Designing a minibinder against a bacterial DUF302 domain-containing protein

The chemical problem at this site is how to cover a largely hydrophobic surface, spread over helices and strands, while accommodating the charged and polar groups scattered across it. The target is a bacterial DUF302 domain-containing protein, and the binder is a 70-residue minibinder. All the structures and binding effects here are computed rather than measured, so they may be mistaken.

Target sequence: MKAELPLTFGEALERVKRALLEQGFGTLTEVDVRAVLKEKLGMEFRRYAILGACNPRLSSRALAADLEAGLVLPCNVVVYEEGEKTVLLIADPETMMAPLGKPELDAVAREAKARLERVVAGLGS

Starting binder: SFLFSEDSDDTDEELIFAVNILGAEAEDPDLRPEFRRQERIVRRKLERRIRETGSRAAEILLRVLDALAQ

Modelled complex:
């Protein structure tokens, strides 16, 4: 799922976190990729954040069905600066979970995707 | 390859993170060349981990990577 937001990076990041929360996804982790690349490689990079988004009820259902679902949890949400706009990317939970081969995971992934589609729709198109 | 190189030592946690980030990058057609470059690097690392340790996690992550690359 992709959206382009006519917002600064900081404004987009805050709006994305609120939209996720409204759909039941808290932000468990946040990685500042620009800071990481500067520290590890001395590299200059665009503003780029990776959010680990978690809906506790969906995640608990996934782990109850298969503990190895933890390899593809939480949902990864990317926010990066592109010129005068900010780009939002959200990994497709159906693509991420389908290789585990569990019908219960397919059901969880379908609900997660529906909620994340509402996040994207609420932010822009 | 802003996060991954062929020669870096990567933990299982770093490979998990890499595959999950590639899941988001796969959603952007404009990032397709970068996705393909990173996917090849991560694939080789997963294959090496499977050969060296028989990692069940690496096997699952490789199947996820295959689904993303389609």
């Amino acid at each position: 799922m992709k959206a382009e937001l006519p917002l600064t990076f900081g404004e987009a990041l805050e709006r994305v976190k609120r939209a996720l929360l409204e759909q039941g996804f808290g932000t468990l982790t946040e990685v500042d990729v620009r800071a990481v690349l500067k520290e590890k490689l001395g590299m200059e990079f665009r503003r780029y954040a990776i959010l680990g988004a978690c809906n506790p009820r969906l995640s608990s259902r996934a782990l109850a069905a298969d503990l190895e679902a933890g390899l593809v949890l939480p949902c990864n949400v990317v926010v990066y600066e592109e010129g005068e706009k900010t780009v939002l990317l959200i990994a497709d939970p159906e693509t991420m979970m389908a290789p585990l081969g569990k019908p219960e995971l397919d059901a969880v992934a379908r609900e997660a995707k529906a909620r994340l589609e509402r996040v994207v729709a609420g932010l822009g198109s | 390859s802003f996060l991954f190189s062929e020669d870096s030592d990567d933990t299982d946690e770093e490979l998990i993170f890499a595959v999950n980030i590639l899941g988001a990058e796969a959603e952007d057609p404009d990032l397709r060349p970068e996705f393909r470059r990173q996917e090849r690097i991560v694939r080789r690392k997963l294959e090496r981990r499977i050969r060296e340790t028989g990692s069940r996690a690496a096997e699952i992550l490789l199947r996820v990577l295959d689904a993303l690359a389609q």

Binder helix 1 lies against target I50, L71, N76 and V78, and the loop after it reaches target K2, Y80 and L89. Binder helix 3 covers a helical patch including target E68, L71, V72, M96 and P99. Each design puts one mutation into the baseline, meaning the best binder so far.

Set against the starting baseline, E27A is predicted to bind less well. In helix 1, E27 rests against target M1 and hydrogen-bonds to its backbone, though it also lies near the like charge of target D92. The alanine design has no reliable pose. Losing the M1 contacts may cost more than relieving the repulsion gains.

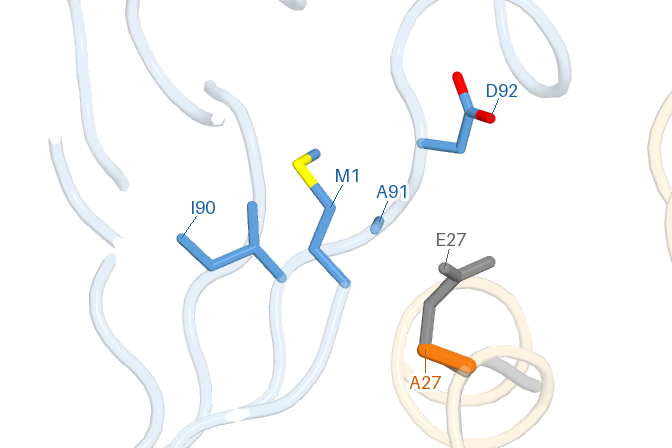
E27A near target M1, A91 and D92, with the old side chain gray, the new one orange and target residues blue. These views use one predicted model apiece and draw its polar contacts as dashes; the description keeps to bonds found in a majority of the models.

If R63F is introduced, the predicted verdict is a large impairment. R63, in helix 3, touches target P99 and hydrogen-bonds to its backbone. Phenylalanine has no side-chain donor to replace that bond, a plausible cause, although its own placement is uncertain.

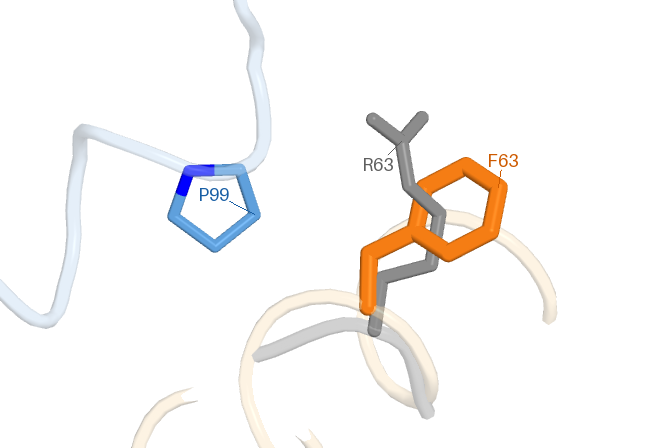
R63F beside target P99.

The A24L design is expected to bind much less strongly. A24 points from helix 1 onto V78 in a target strand. No dependable bound arrangement emerges with leucine, which may be too large for the space between helix and strand.

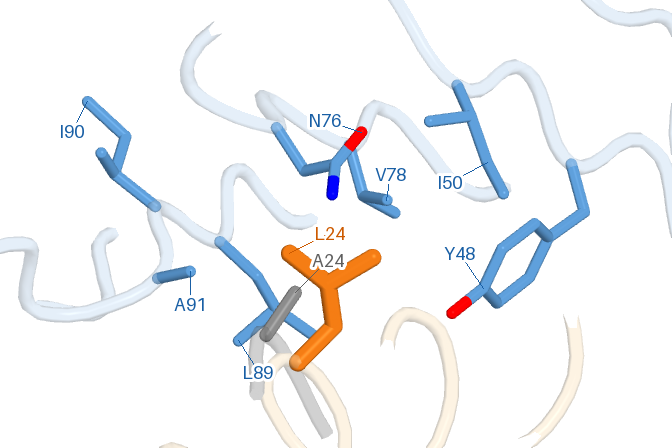
A24L with target I50, N76, V78 and L89.

Compared with the baseline, A24E has inferior predicted binding. A methyl group against target V78 gives way to a longer, charged side chain whose contacts cannot be assigned. Both its length and the cost of burying a carboxylate could count against it.

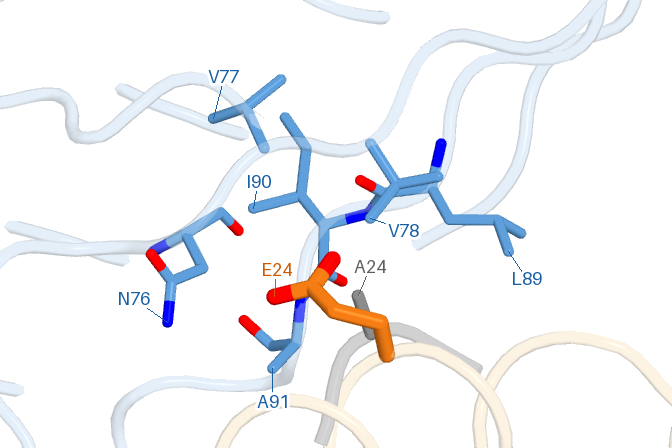
A24E with target N76, V78, L89 and A91.

With A57L, binding is expected to suffer. A57 in helix 3 sits against target L71, while the leucine design cannot be placed with confidence. Alanine may already fill the gap, leaving no room for extra hydrophobic bulk.

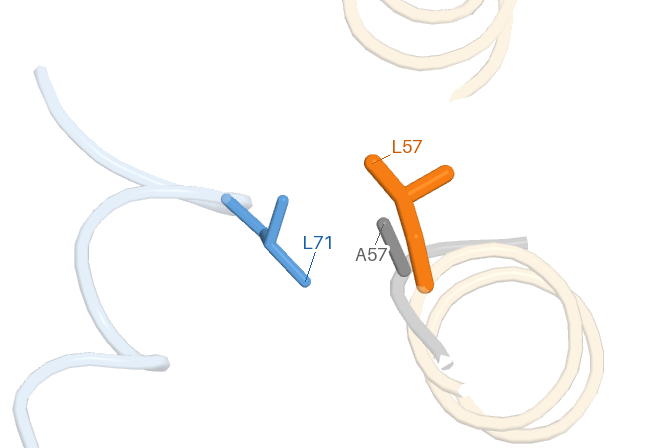
A57L beside target L71.

The L31K design is predicted to bind far more strongly, and it becomes the baseline. L31, in the loop after helix 1, leans on target Y80, whereas lysine forms a salt bridge with target E82. Binder A24 also gains contact with target L89. A flexible, positive side chain seems to suit a spot with a carboxylate within reach.

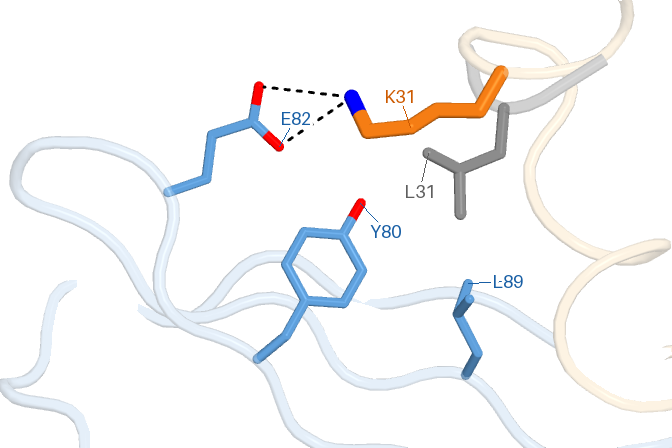
L31K with target Y80, E82 and L89.

Set against this new baseline, L3F is about equal in predicted binding and is not kept. L3, in the binder's N-terminal loop, only grazes target L37, and phenylalanine only brushes target V33. Neither appears to bury enough surface to matter.

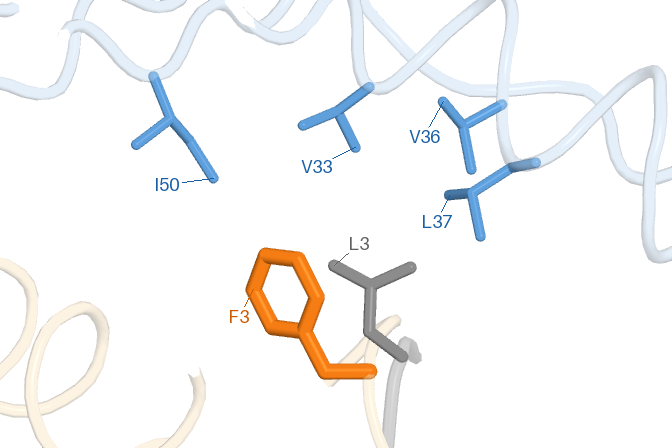
L3F with target V33, V36, L37 and I50.

If E27N is introduced, the prediction is much weaker binding. E27 still holds target M1 through packing and a backbone hydrogen bond, while the asparagine design has no clear pose. Asparagine is polar but shorter, so it may not reach. As with alanine, removing the charge near target D92 brings no net benefit.

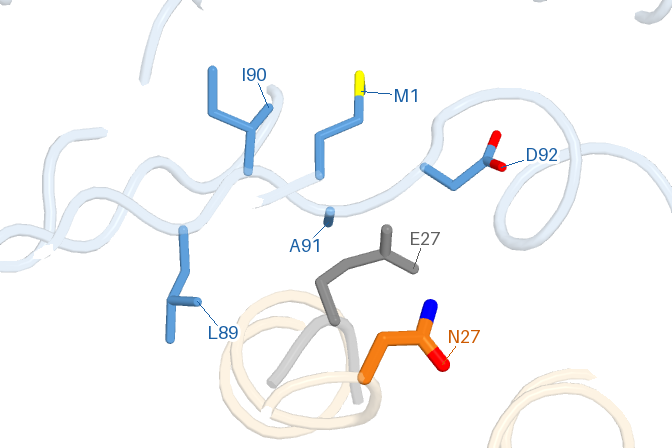
E27N with target M1, L89, A91 and D92.

The L68Y design is expected to bind far less tightly. L68 in helix 3 lies against target T95 and M96. Where tyrosine would settle is unresolved, but its rigid ring and hydroxyl may fit poorly on a patch that accommodates leucine.

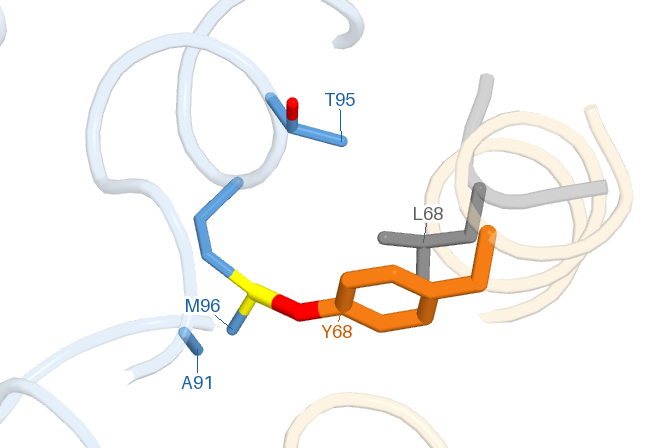
L68Y with target A91, T95 and M96.

Next to the baseline, L61Q comes out far inferior in computed binding. L61 in helix 3 makes only glancing contact with target L71, and the glutamine design gives no trustworthy pose. The contacts do not explain so large a loss, though leucine might be supporting the binder's own fold.

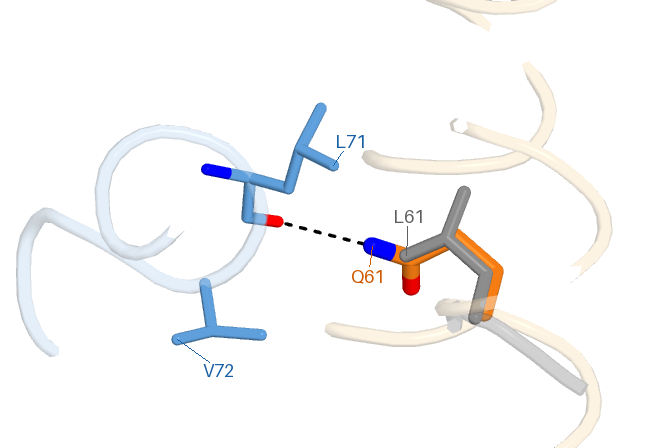
L61Q beside target L71 and V72.

With A24V, the predicted verdict is improvement, and the mutation joins L31K in the baseline. Alanine contacts target V78, L89 and A91, while valine contacts target N76, V78 and L89. Binder K31 gains a hydrogen bond to target Y80, but binder N20, E25 and D28 lose theirs to target N76, Y48 and Y80, respectively. Compact valine may fill the space well enough to outweigh those losses, without the extra length of leucine or glutamate.

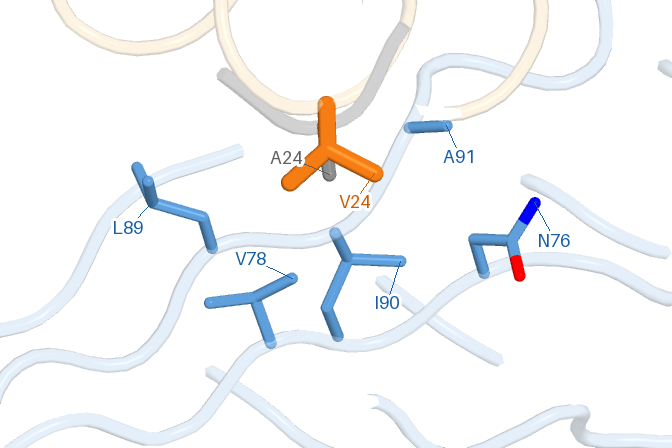
A24V with target N76, V78, L89 and A91.

The I60F design is predicted to bind much more weakly. I60 in helix 3 nestles against target E68, L71 and L100. Phenylalanine keeps target L71 and L100 but trades E68 for V72 and P99. Binder R56 loses both its packing and its salt bridge with target E68, while binder D28 regains its hydrogen bond to target Y80. The ring's new contacts apparently fail to repay the disruption around E68.

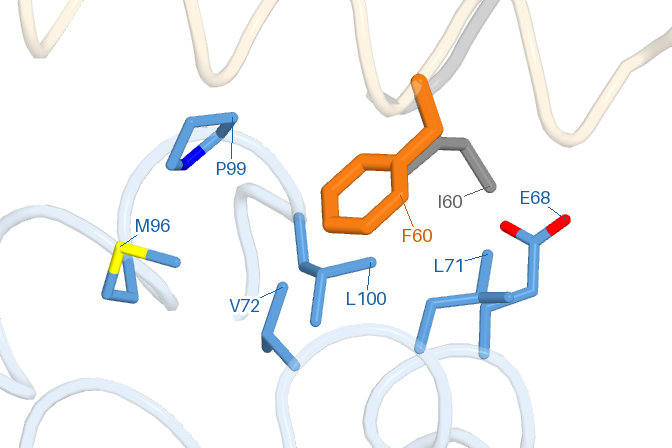
I60F with target E68, L71, V72, P99 and L100.

Against the baseline, V24R is predicted to be a far poorer binder. Valine's fit against target N76, V78 and L89 gives way to an uncertain pose. Arginine is long and charged, and its result supports the inference that this space takes only small side chains.

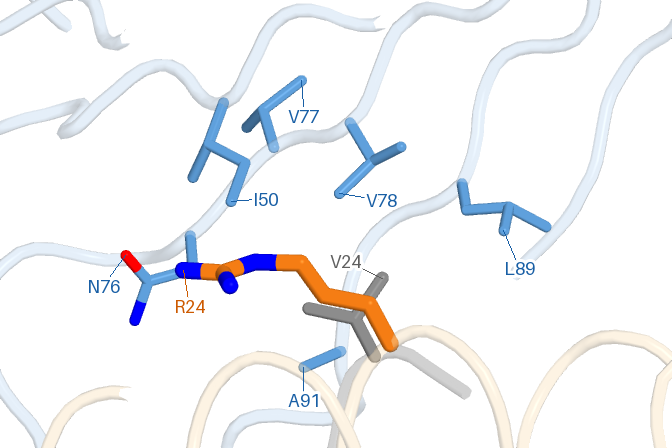
V24R with target I50, N76, V78 and L89.

If G23A goes in, binding is expected to fall sharply. G23 in helix 1 just skims target A91, D92 and M96, and alanine makes fuller contact with M96. That alone does not account for the drop. Perhaps even a methyl group keeps the helix from seating closely.

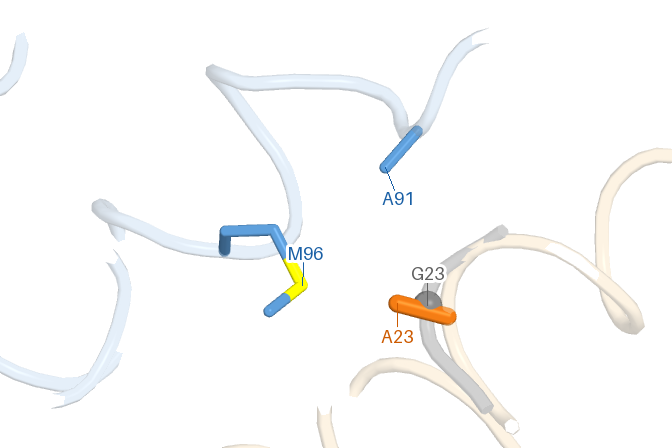
G23A beside target A91 and M96.

The V64I design is predicted to bind less strongly. V64 in helix 3 touches target V72, M96 and P99. Isoleucine keeps M96 and P99 but loses V72, while binder N20 recovers its hydrogen bond to target N76. The larger side chain seems a poorer match in shape, despite its similar chemistry.

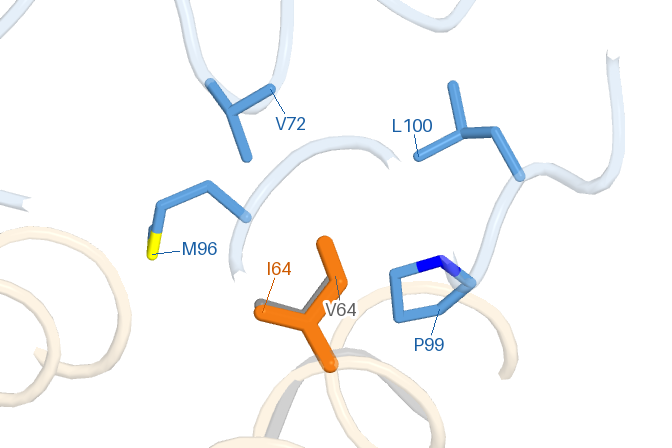
V64I with target V72, M96, P99 and L100.

Compared with the baseline, N20W has far weaker modelled binding. N20 in helix 1 hydrogen-bonds to the backbone of target L71, and the tryptophan design cannot be positioned reliably. A bulky indole is unlikely to reproduce the geometry of that small amide.

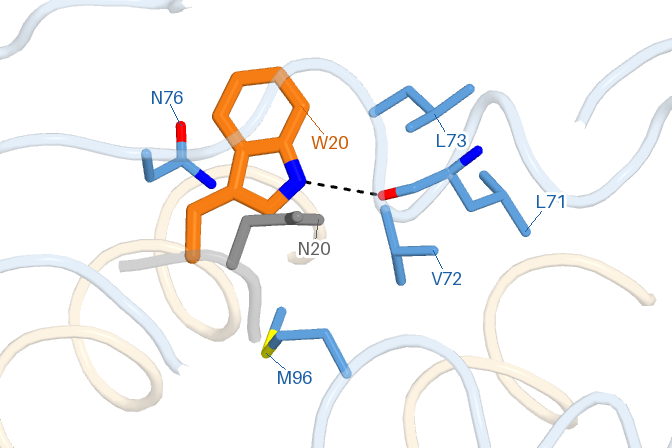
N20W with target L71, V72, N76 and M96.

The best design overall carries L31K and A24V. It is predicted to bind far better than the starting binder, and its interface is modelled with confidence.

Final binder: SFLFSEDSDDTDEELIFAVNILGVEAEDPDKRPEFRRQERIVRRKLERRIRETGSRAAEILLRVLDALAQ

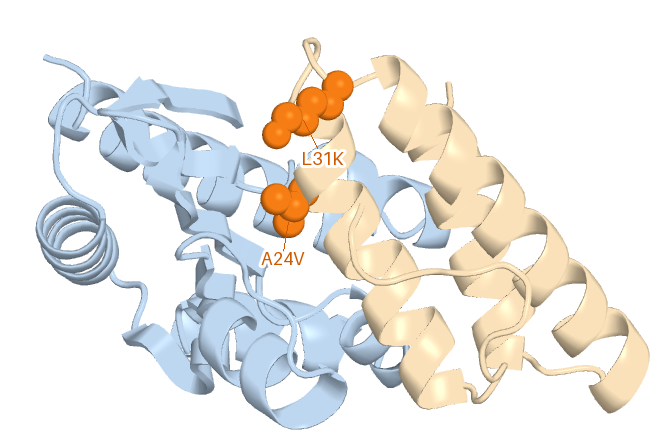
The final complex, with the target pale blue, the binder pale orange and the side chains changed by A24V and L31K as orange spheres.

The predictions favor a closely fitted hydrophobic center. On binder helix 1, that means valine at 24 against target N76, V78 and L89, with glycine beside it at 23. On helix 3, it means alanine at 57 and the aliphatic I60, V64 and L68 over the patch around target L71, V72 and M96, with leucine kept at 61. Binder F2 covers target V33, L37 and F45, binder I16 meets target L71, and binder F17 and I21 meet target I50, although no alternatives are tested at those positions.

Around that center, the predictions favor polar side chains that can reach a partner. Binder N20 and E27 bond to the target backbone at L71 and M1, binder D28 and D30 pair with target K2, and binder R56 pairs with target E68. Lysine is preferred to leucine at binder position 31, where it first pairs with target E82 and, in the final model, hydrogen-bonds to target Y80. Arginine is preferred to phenylalanine at 63, even though it is not among the final design's main contacts.

What the predictions discourage is shortening binder E27, putting long or charged side chains at 24, adding bulk at 23, 57 or 64, and introducing aromatic rings at 20, 60, 63 or 68. On this surface, matching the available space appears to count for more than adding hydrophobic area.